# Refining a nanobody against a Bacteroidota polyketide cyclase family protein

The target was a Bacteroidota protein of the polyketide cyclase / dehydrase and lipid transport family.

Target sequence: MKPINNSAPVKAEKSIIINSDIDKVWQILTDIDNWSNWNSDISKSKINGEIRKAQTFDWKTGGTKLHSEIHTYNPKNKFGWTGKVLGVYAIHNWNLTETENGTTVLVAESMEGFLAKLFRKSFQKTLENGMTNWLELMKKECEK

Starting nanobody, numbered sequentially along the chain: EVQLVESGGGLVQAGGSLRLSCVASGIGFSLPFMAWYRQPPGNERDWVATINGDEAKGADSVKGRFTVSRDNAKNTLYLQMNSLEPEDTATYYCWDFMEDIWGQGTLVTVSS

Structure prediction before any mutation:
């Protein structure tokens, strides 16, 4: 799995416990075309072919339009992508671990590039708020 | 959808001033995070200045001479250019970070 950049000016890691089996959590997480139906921060999302390593997807989150490439697709375990826009390079990683009564979801992201350095505080706040919202919305969708 | 149109370019003498405008229109356009870039003749596009929310920052080469600002009521981004030098000659582009779109550019020519 491509690790996040621990030296990046912007980075965060958060986790949540979801009271749902790992198969369902994995399906909700990796069904990119459906993200906008349950995650209110995502207004558009479209995978550009079959989900696999090196496949790309296009999406819009928090008002920001993004093009991303999957670097890791290990079913029911690890899912990760890179995102690039002028001045920002991001690594976004998900790890799922089965527990007795549910699934632990860990998300980690790093952002680097001249705009991430330039607007570090704003990007950090947006990242942390966005992760919290993503995890809480995923938990809600999975536990229906 | 979102369109960016620059204006205000032209010929100006060294030491002069010029104000560029970038009007944003369309569904889903974003004003909070926008930038100016410039492409000198025969060269790559270089960063000039960026505004994110109320925070503006600019390249060292234009610091103190160029100011980026915006008027949200008019959906317009501005670049105020003072103390212009011949090296500032370029096509100036505005860019919307969130939509990842560019305007068509406006030419600024600074004569010695």
């Amino acid at each position: 799995m491509k690790p996040i950049n621990n030296s990046a000016p912007v980075k965060a890691e958060k986790s949540i416990i979801i009271n749902s089996d790992i198969d369902k959590v994995w399906q909700i997480l990796t069904d990119i075309d459906n993200w906008s139906n349950w995650n209110s921060d995502i207004s558009k999302s479209k995978i550009n072919g079959e989900i696999r390593k090196a496949q790309t997807f296009d999406w819009k989150t928090g008002g920001t339009k993004l093009h991303s490439e999957i670097h890791t697709y290990n079913p029911k375990n690890k899912f990760g992508w890179t995102g690039k826009v002028l001045g920002v390079y991001a690594i976004h990683n998900w790890n799922l671990t089965e527990t007795e009564n549910g699934t632990t979801v860990l998300v980690a992201e790093s952002m680097e590039g001249f705009l991430a350095k330039l607007f570090r505080k704003s990007f950090q706040k947006t990242l942390e708020n966005g992760m919290t919202n993503w995890l809480e919305l995923m938990k809600k969708e999975c536990e229906k | 959808e979102v369109q960016l149109v620059e204006s205000g370019g032209g010929l100006v003498q060294a030491g002069g001033s010029l104000r560029l405008s970038c009007v944003a229109s369309g569904i889903g356009f974003s004003l909070p995070f926008m930038a100016w870039y410039r492409q000198p003749p025969g060269n790559e596009r270089d960063w000039v200045a960026t505004i994110n929310g109320d925070e503006a920052k600019g390249a060292d080469s234009v610091k103190g001479r160029f100011t980026v600002s915006r008027d949200n009521a008019k959906n317009t981004l501005y670049l105020q250019m003072n103390s212009l030098e011949p090296e500032d000659t370029a096509t100036y582009y505005c860019w919307d970070f969130m939509e990842d779109i560019w305007g068509q550019g406006t030419l600024v020519t600074v004569s010695s």

Every structure and every effect on binding described here was predicted by a computational model, and none was measured.

## CDR3 and the target's helical face

The first candidate, Phe97 to Leu in the binder's CDR3, was flagged in prediction as probably far looser than its parent, the starting design. Phe97 had rested against the target's Thr64, Val85, Val88 and Leu115, whereas the leucine variant could not be placed reliably. The large ring may have been needed to span these residues.

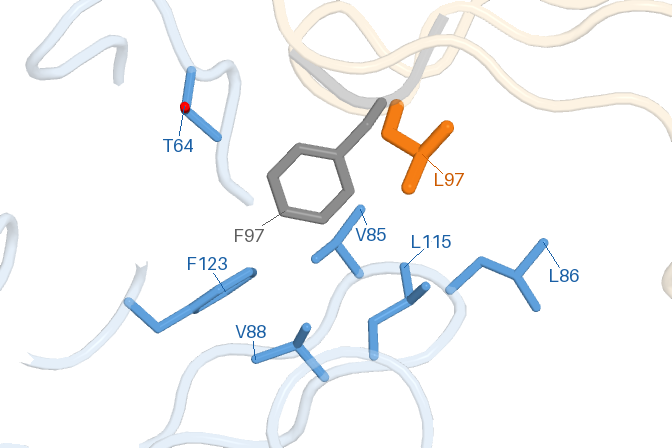
Phe97 to Leu, laid onto the parent's pose, with the old side chain in gray, the new one in orange, and target residues including Thr64, Val85, Val88 and Leu115 in blue. Only one of the repeated predictions is pictured each time, with dashes for its possible hydrogen bonds; the text goes by what most predictions agree on, which may be fewer bonds.

Glu55 to Ile with Glu99 to Gln received a computed classification of affinity-neutral, and the parent was retained. Ile55 kept the contact with target Phe119. Gln99 exchanged a salt bridge to target Lys60 for hydrogen bonds to that lysine and the Gly63 backbone, perhaps an even trade.

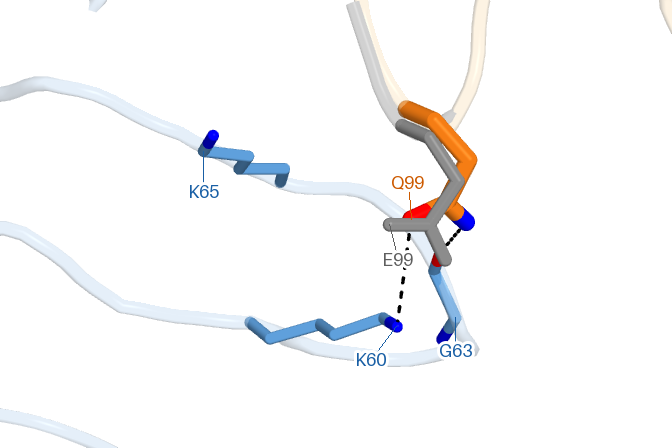
Glu99 to Gln, beside target Lys60, Gly63 and Lys65.

The binder with Phe33 to Tyr and Lys57 to Arg was expected to bind far less avidly than the parent. Phe33 had touched target Leu115, Phe119 and Phe123, and Lys57 had lain against target Leu118 and Phe119. No dependable complex emerged for this candidate. Burying a hydroxyl among nonpolar side chains can be costly, but either replacement could have been responsible.

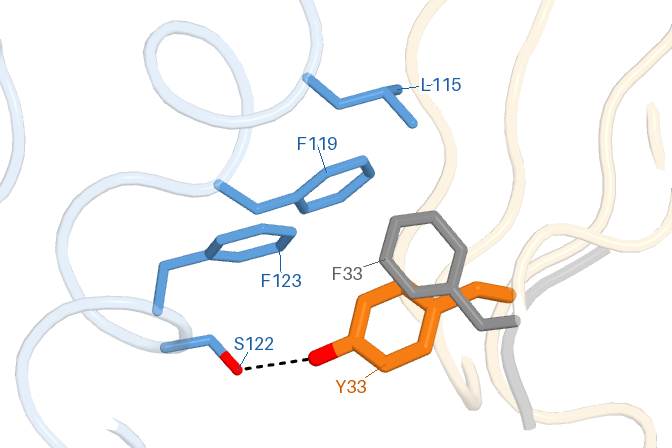
Phe33 to Tyr, among target Leu115, Phe119, Ser122 and Phe123.

## CDR2 and target Phe119

Prediction marked Glu55 to Phe as probably looser than the parent. Glutamate had rested on target Phe119, but the new ring only grazed it. An aromatic side chain here apparently added bulk without finding a useful stacking geometry.

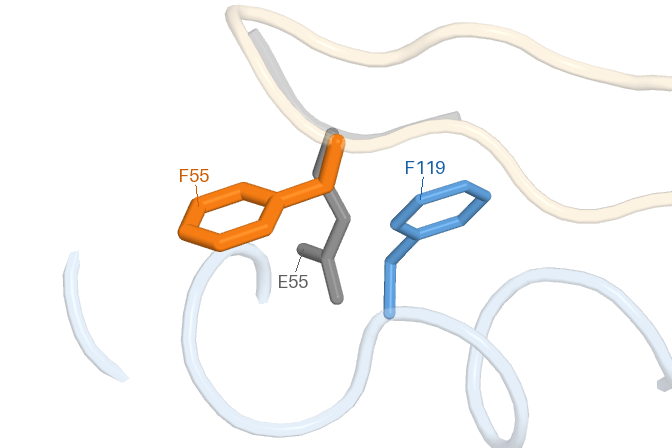
Glu55 to Phe, beside target Phe119.

Asn52 to Leu was classified by the model as affinity-enhancing and became the parent. Asparagine had contacted target Phe119 and hydrogen-bonded to Ser122; leucine kept only the Phe119 contact. A nonpolar neighbor for that ring seems to have been worth more than the hydrogen bond.

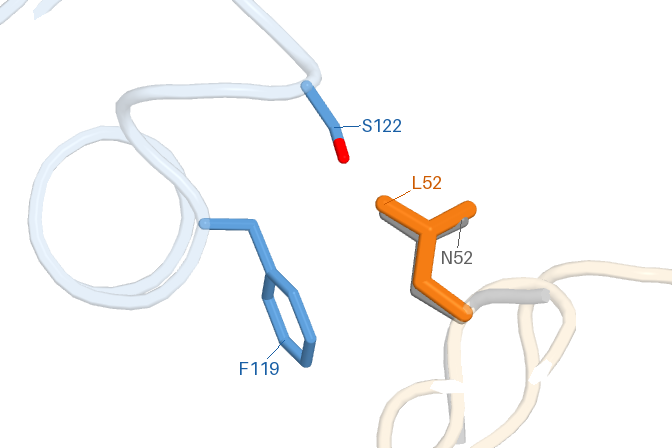
Asn52 to Leu, with target Phe119 and Ser122.

With Thr50 to Ile, the binder was predicted to hold the target far less avidly than the parent did. Threonine had touched only target Phe119, while isoleucine also reached Phe114 and Leu115, and the binder shifted. Its Leu52 gained target Phe123 and its Glu55 bonded to target Ser122, but its Phe33 lost target Phe119 and Phe123, and its Trp95 lost target Leu115. The added bulk probably displaced more valuable packing than it supplied.

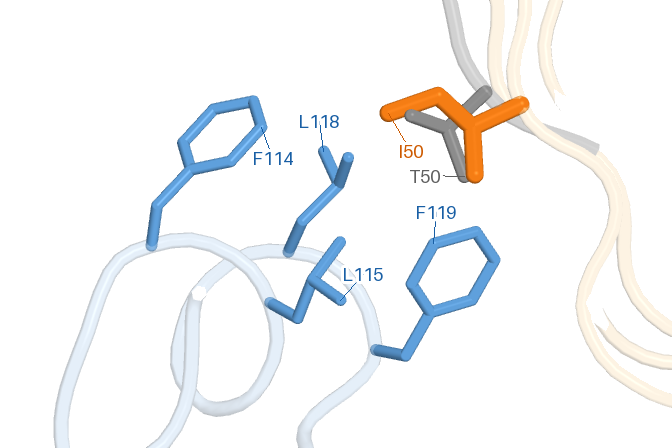
Thr50 to Ile, facing target Phe114, Leu115, Leu118 and Phe119.

Leu52 to Val with Asp100 to Phe was flagged by the model as probably much looser than the parent. The original residues had contacted target Phe119 and Val85, respectively. The candidate had no trustworthy placement, so contacts could not show which replacement did the harm.

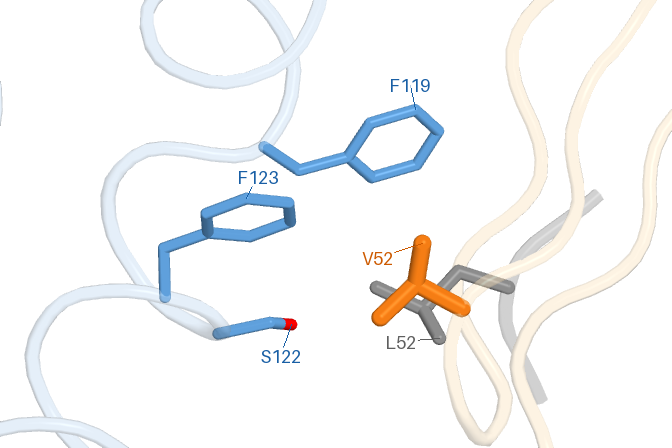
Leu52 to Val, near target Phe119, Ser122 and Phe123.

## CDR3 along the target's strands

Glu55 to Asp with Met98 to His was computed to be affinity-enhancing, and both were carried forward. Asp55 still met target Phe119. His98 preserved methionine's contacts with target Gly63 and Thr64 and its backbone hydrogen bond to Lys65, while adding a hydrogen bond to Thr64. That bond was a plausible contributor, although neither replacement was tested alone.

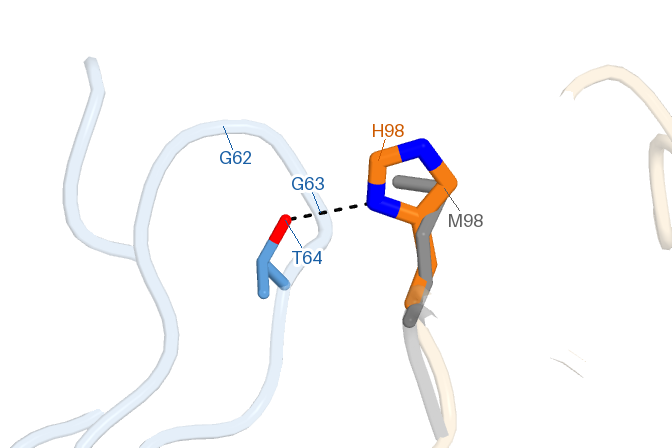
Met98 to His, beside target Gly62, Gly63 and Thr64.

The binder with Phe97 to Val was expected to bind much less avidly than this parent. The ring had by now reached target Phe123 as well as Thr64, Val85, Val88 and Leu115. Valine retained only Leu115, presumably being too short to bridge the strand and helical surfaces.

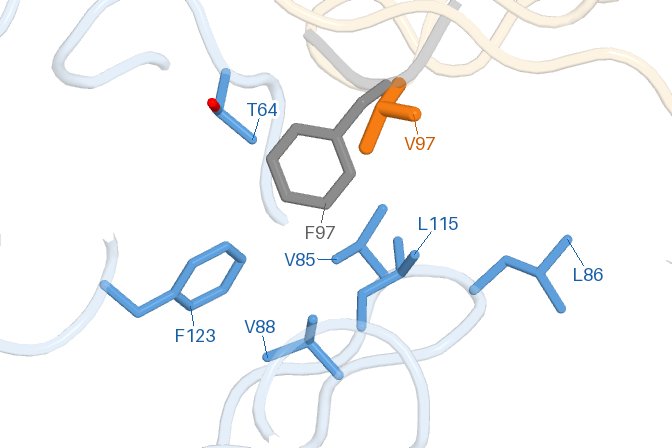
Phe97 to Val, among target Thr64, Val85, Val88, Leu115 and Phe123.

Phe97 to Ile was also predicted to be far looser than the parent. Of the ring's target partners, isoleucine likewise kept only Leu115, while target Leu86 lost the binder's Trp102 and met its Asp100 instead. Together, the leucine, valine and isoleucine candidates suggested that hydrophobicity could not substitute for the ring's size and flat shape.

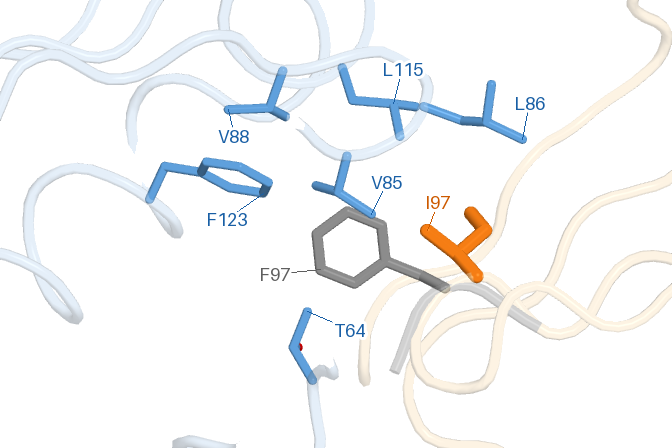
Phe97 to Ile, with target Thr64, Val85, Leu86, Val88, Leu115 and Phe123.

Asp100 to Gln received a computed classification of affinity-enhancing and joined the parent. Aspartate had no longer been making a steady contact, whereas glutamine lay against target Val85. The binder's Glu99 also gained a salt bridge to target Lys65. Either the new contacts or the removal of a charge beside a nonpolar patch might have helped.

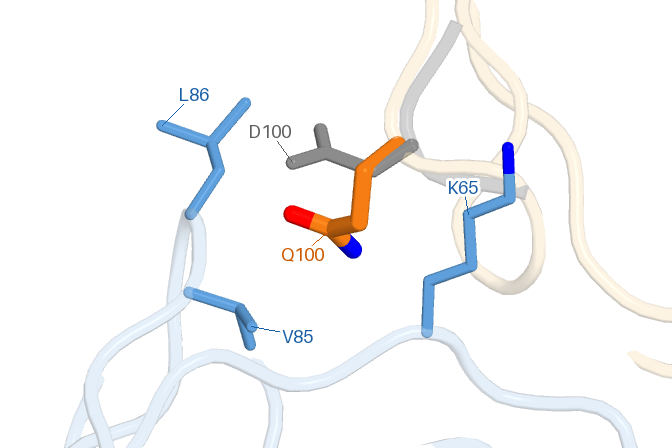
Asp100 to Gln, near target Lys65, Val85 and Leu86.

## The helical patch and the CDR3 rim

The binder with Gly28 to Lys and Phe33 to Leu was predicted to bind about as avidly as the parent, and neither replacement was kept. Position 28 made no steady contact in either form. Leu33 held target Leu115 and Phe123 but released Phe119. In CDR3, His98 lost its packing against target Gly63 and Thr64, and Glu99 lost its bridge to target Lys65, apparently at little net cost.

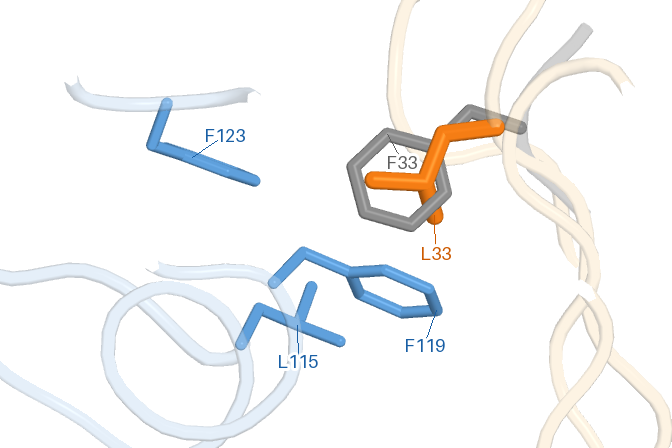
Phe33 to Leu, facing target Leu115, Phe119 and Phe123.

The model flagged Glu99 to Lys as probably looser than the parent. Salt bridges to target Lys60 and Lys65 gave way to glancing contacts with Gly63 and Lys65, consistent with repulsion between like charges. The binder's Phe33 and Trp95 also lost target Leu115, and its Phe97 lost target Phe123.

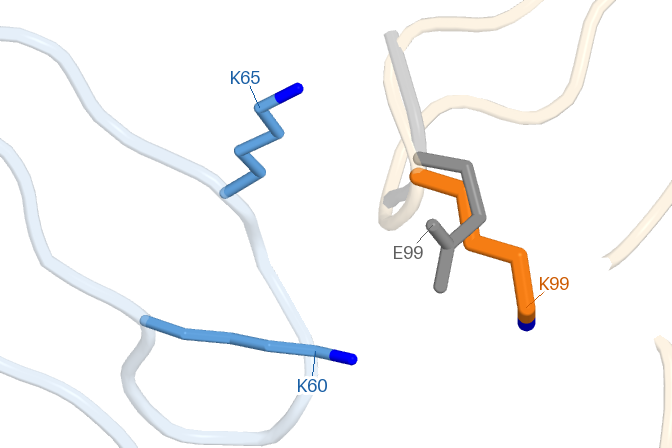
Glu99 to Lys, with target Lys60 and Lys65.

Phe33 to Leu with Thr50 to Ile was classified in prediction as affinity-enhancing, and this candidate became the parent. Leu33 kept target Leu115 and Phe123 but gave up Phe119, which Ile50 still covered while adding Leu115. The CDR3 contacts lost in the earlier Leu33 candidate were lost again.

Ile50 had fared very poorly alongside Phe33, and Leu33 had brought no gain when paired with Lys28. The smaller residue at 33 therefore probably made room for the larger one at 50, although positions 55, 98 and 100 had also changed since Ile50 was first tried.

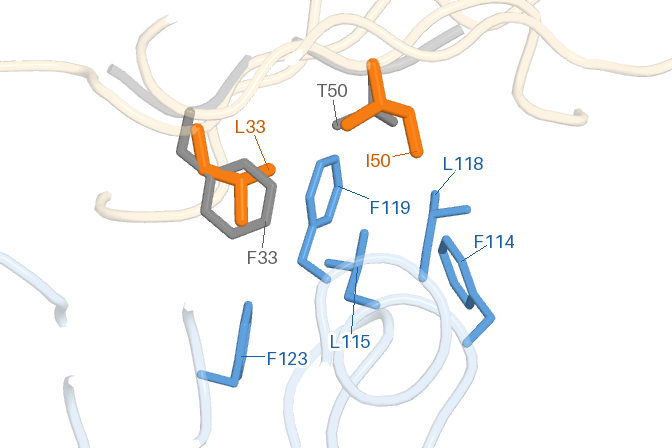
Phe33 to Leu and Thr50 to Ile, against target Phe114, Leu115, Leu118, Phe119 and Phe123.

With Gln100 to Asn, the binder was expected to bind about as avidly as the parent, which was retained. Glutamine had touched target Val85 and hydrogen-bonded to the Leu86 backbone; asparagine made no lasting contact. Meanwhile, binder Glu99 settled against target Lys65 and binder Phe97 lost target Phe123. Glutamine's earlier advantage over aspartate may thus have owed more to neutrality than to its own contacts.

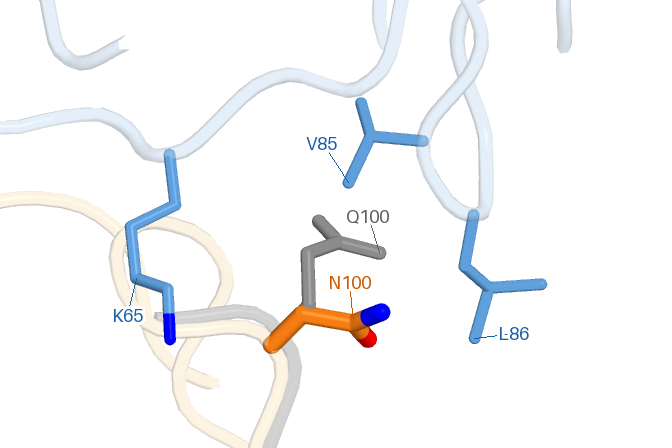
Gln100 to Asn, beside target Lys65, Val85 and Leu86.

Phe97 to Met with Gln100 to Val was flagged in prediction as probably far looser than the parent. Met97 reached only target Leu86 and Leu115, and Val100 merely brushed Leu86. The binder's Leu33 lost target Leu115 and Phe123, and its Ile50 also lost Leu115. Removal of the ring was the likelier cause, given the other replacements at 97, but valine's share was not isolated.

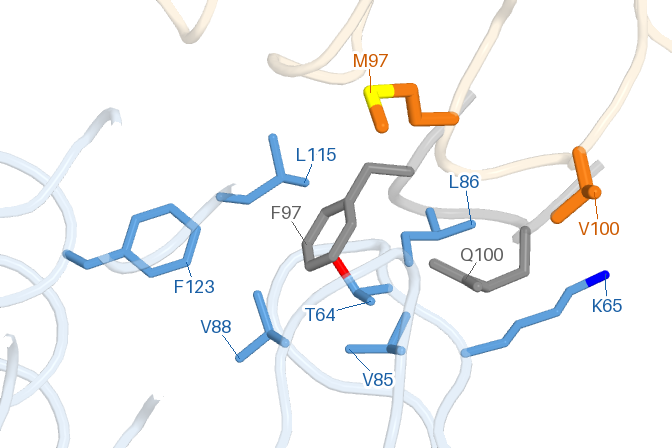
Phe97 to Met and Gln100 to Val, with target residues including Val85, Leu86, Leu115 and Phe123.

## The interface as a whole

The best design carried Phe33 to Leu, Thr50 to Ile, Asn52 to Leu, Glu55 to Asp, Met98 to His and Asp100 to Gln. It was predicted to bind far better than the starting nanobody, with a confidently modelled interface.

Final sequence: EVQLVESGGGLVQAGGSLRLSCVASGIGFSLPLMAWYRQPPGNERDWVAIILGDDAKGADSVKGRFTVSRDNAKNTLYLQMNSLEPEDTATYYCWDFHEQIWGQGTLVTVSS

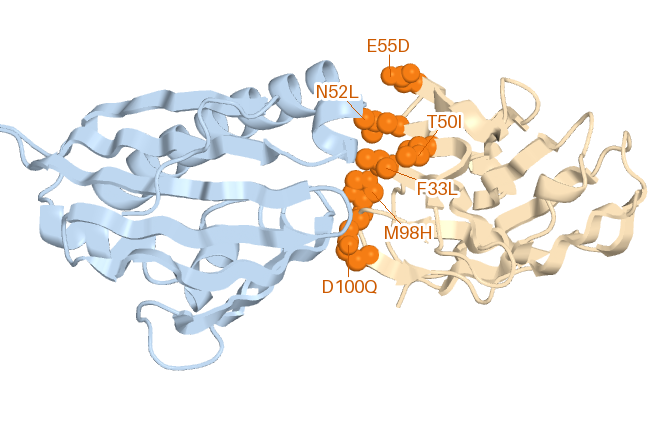
The final complex, with the target in pale blue, the binder in pale orange, and side chains that differ from the start as orange spheres.

The predictions favored, above all, phenylalanine at binder position 97, spanning target Thr64, Val85, Val88, Leu115 and Phe123. On the target's helical patch they favored aliphatic side chains of matched size: Leu33 together with Ile50, and Leu52 against target Phe119. Binder Trp47, Asp55 and Lys57 completed that face, while Trp95 and Trp102 covered target Leu86; the tryptophans were never varied.

At the rim, the favored arrangement was polar: His98 bonded to target Thr64, an acid or amide at 99 facing target Lys60, and a neutral amide at 100. The predictions argued against nonaromatic residues at 97, lysine at 99, phenylalanine at 55, and Ile50 alongside Phe33. They also disfavored Tyr33 with Arg57, and Val52 with Phe100, though these were assessed only as pairs.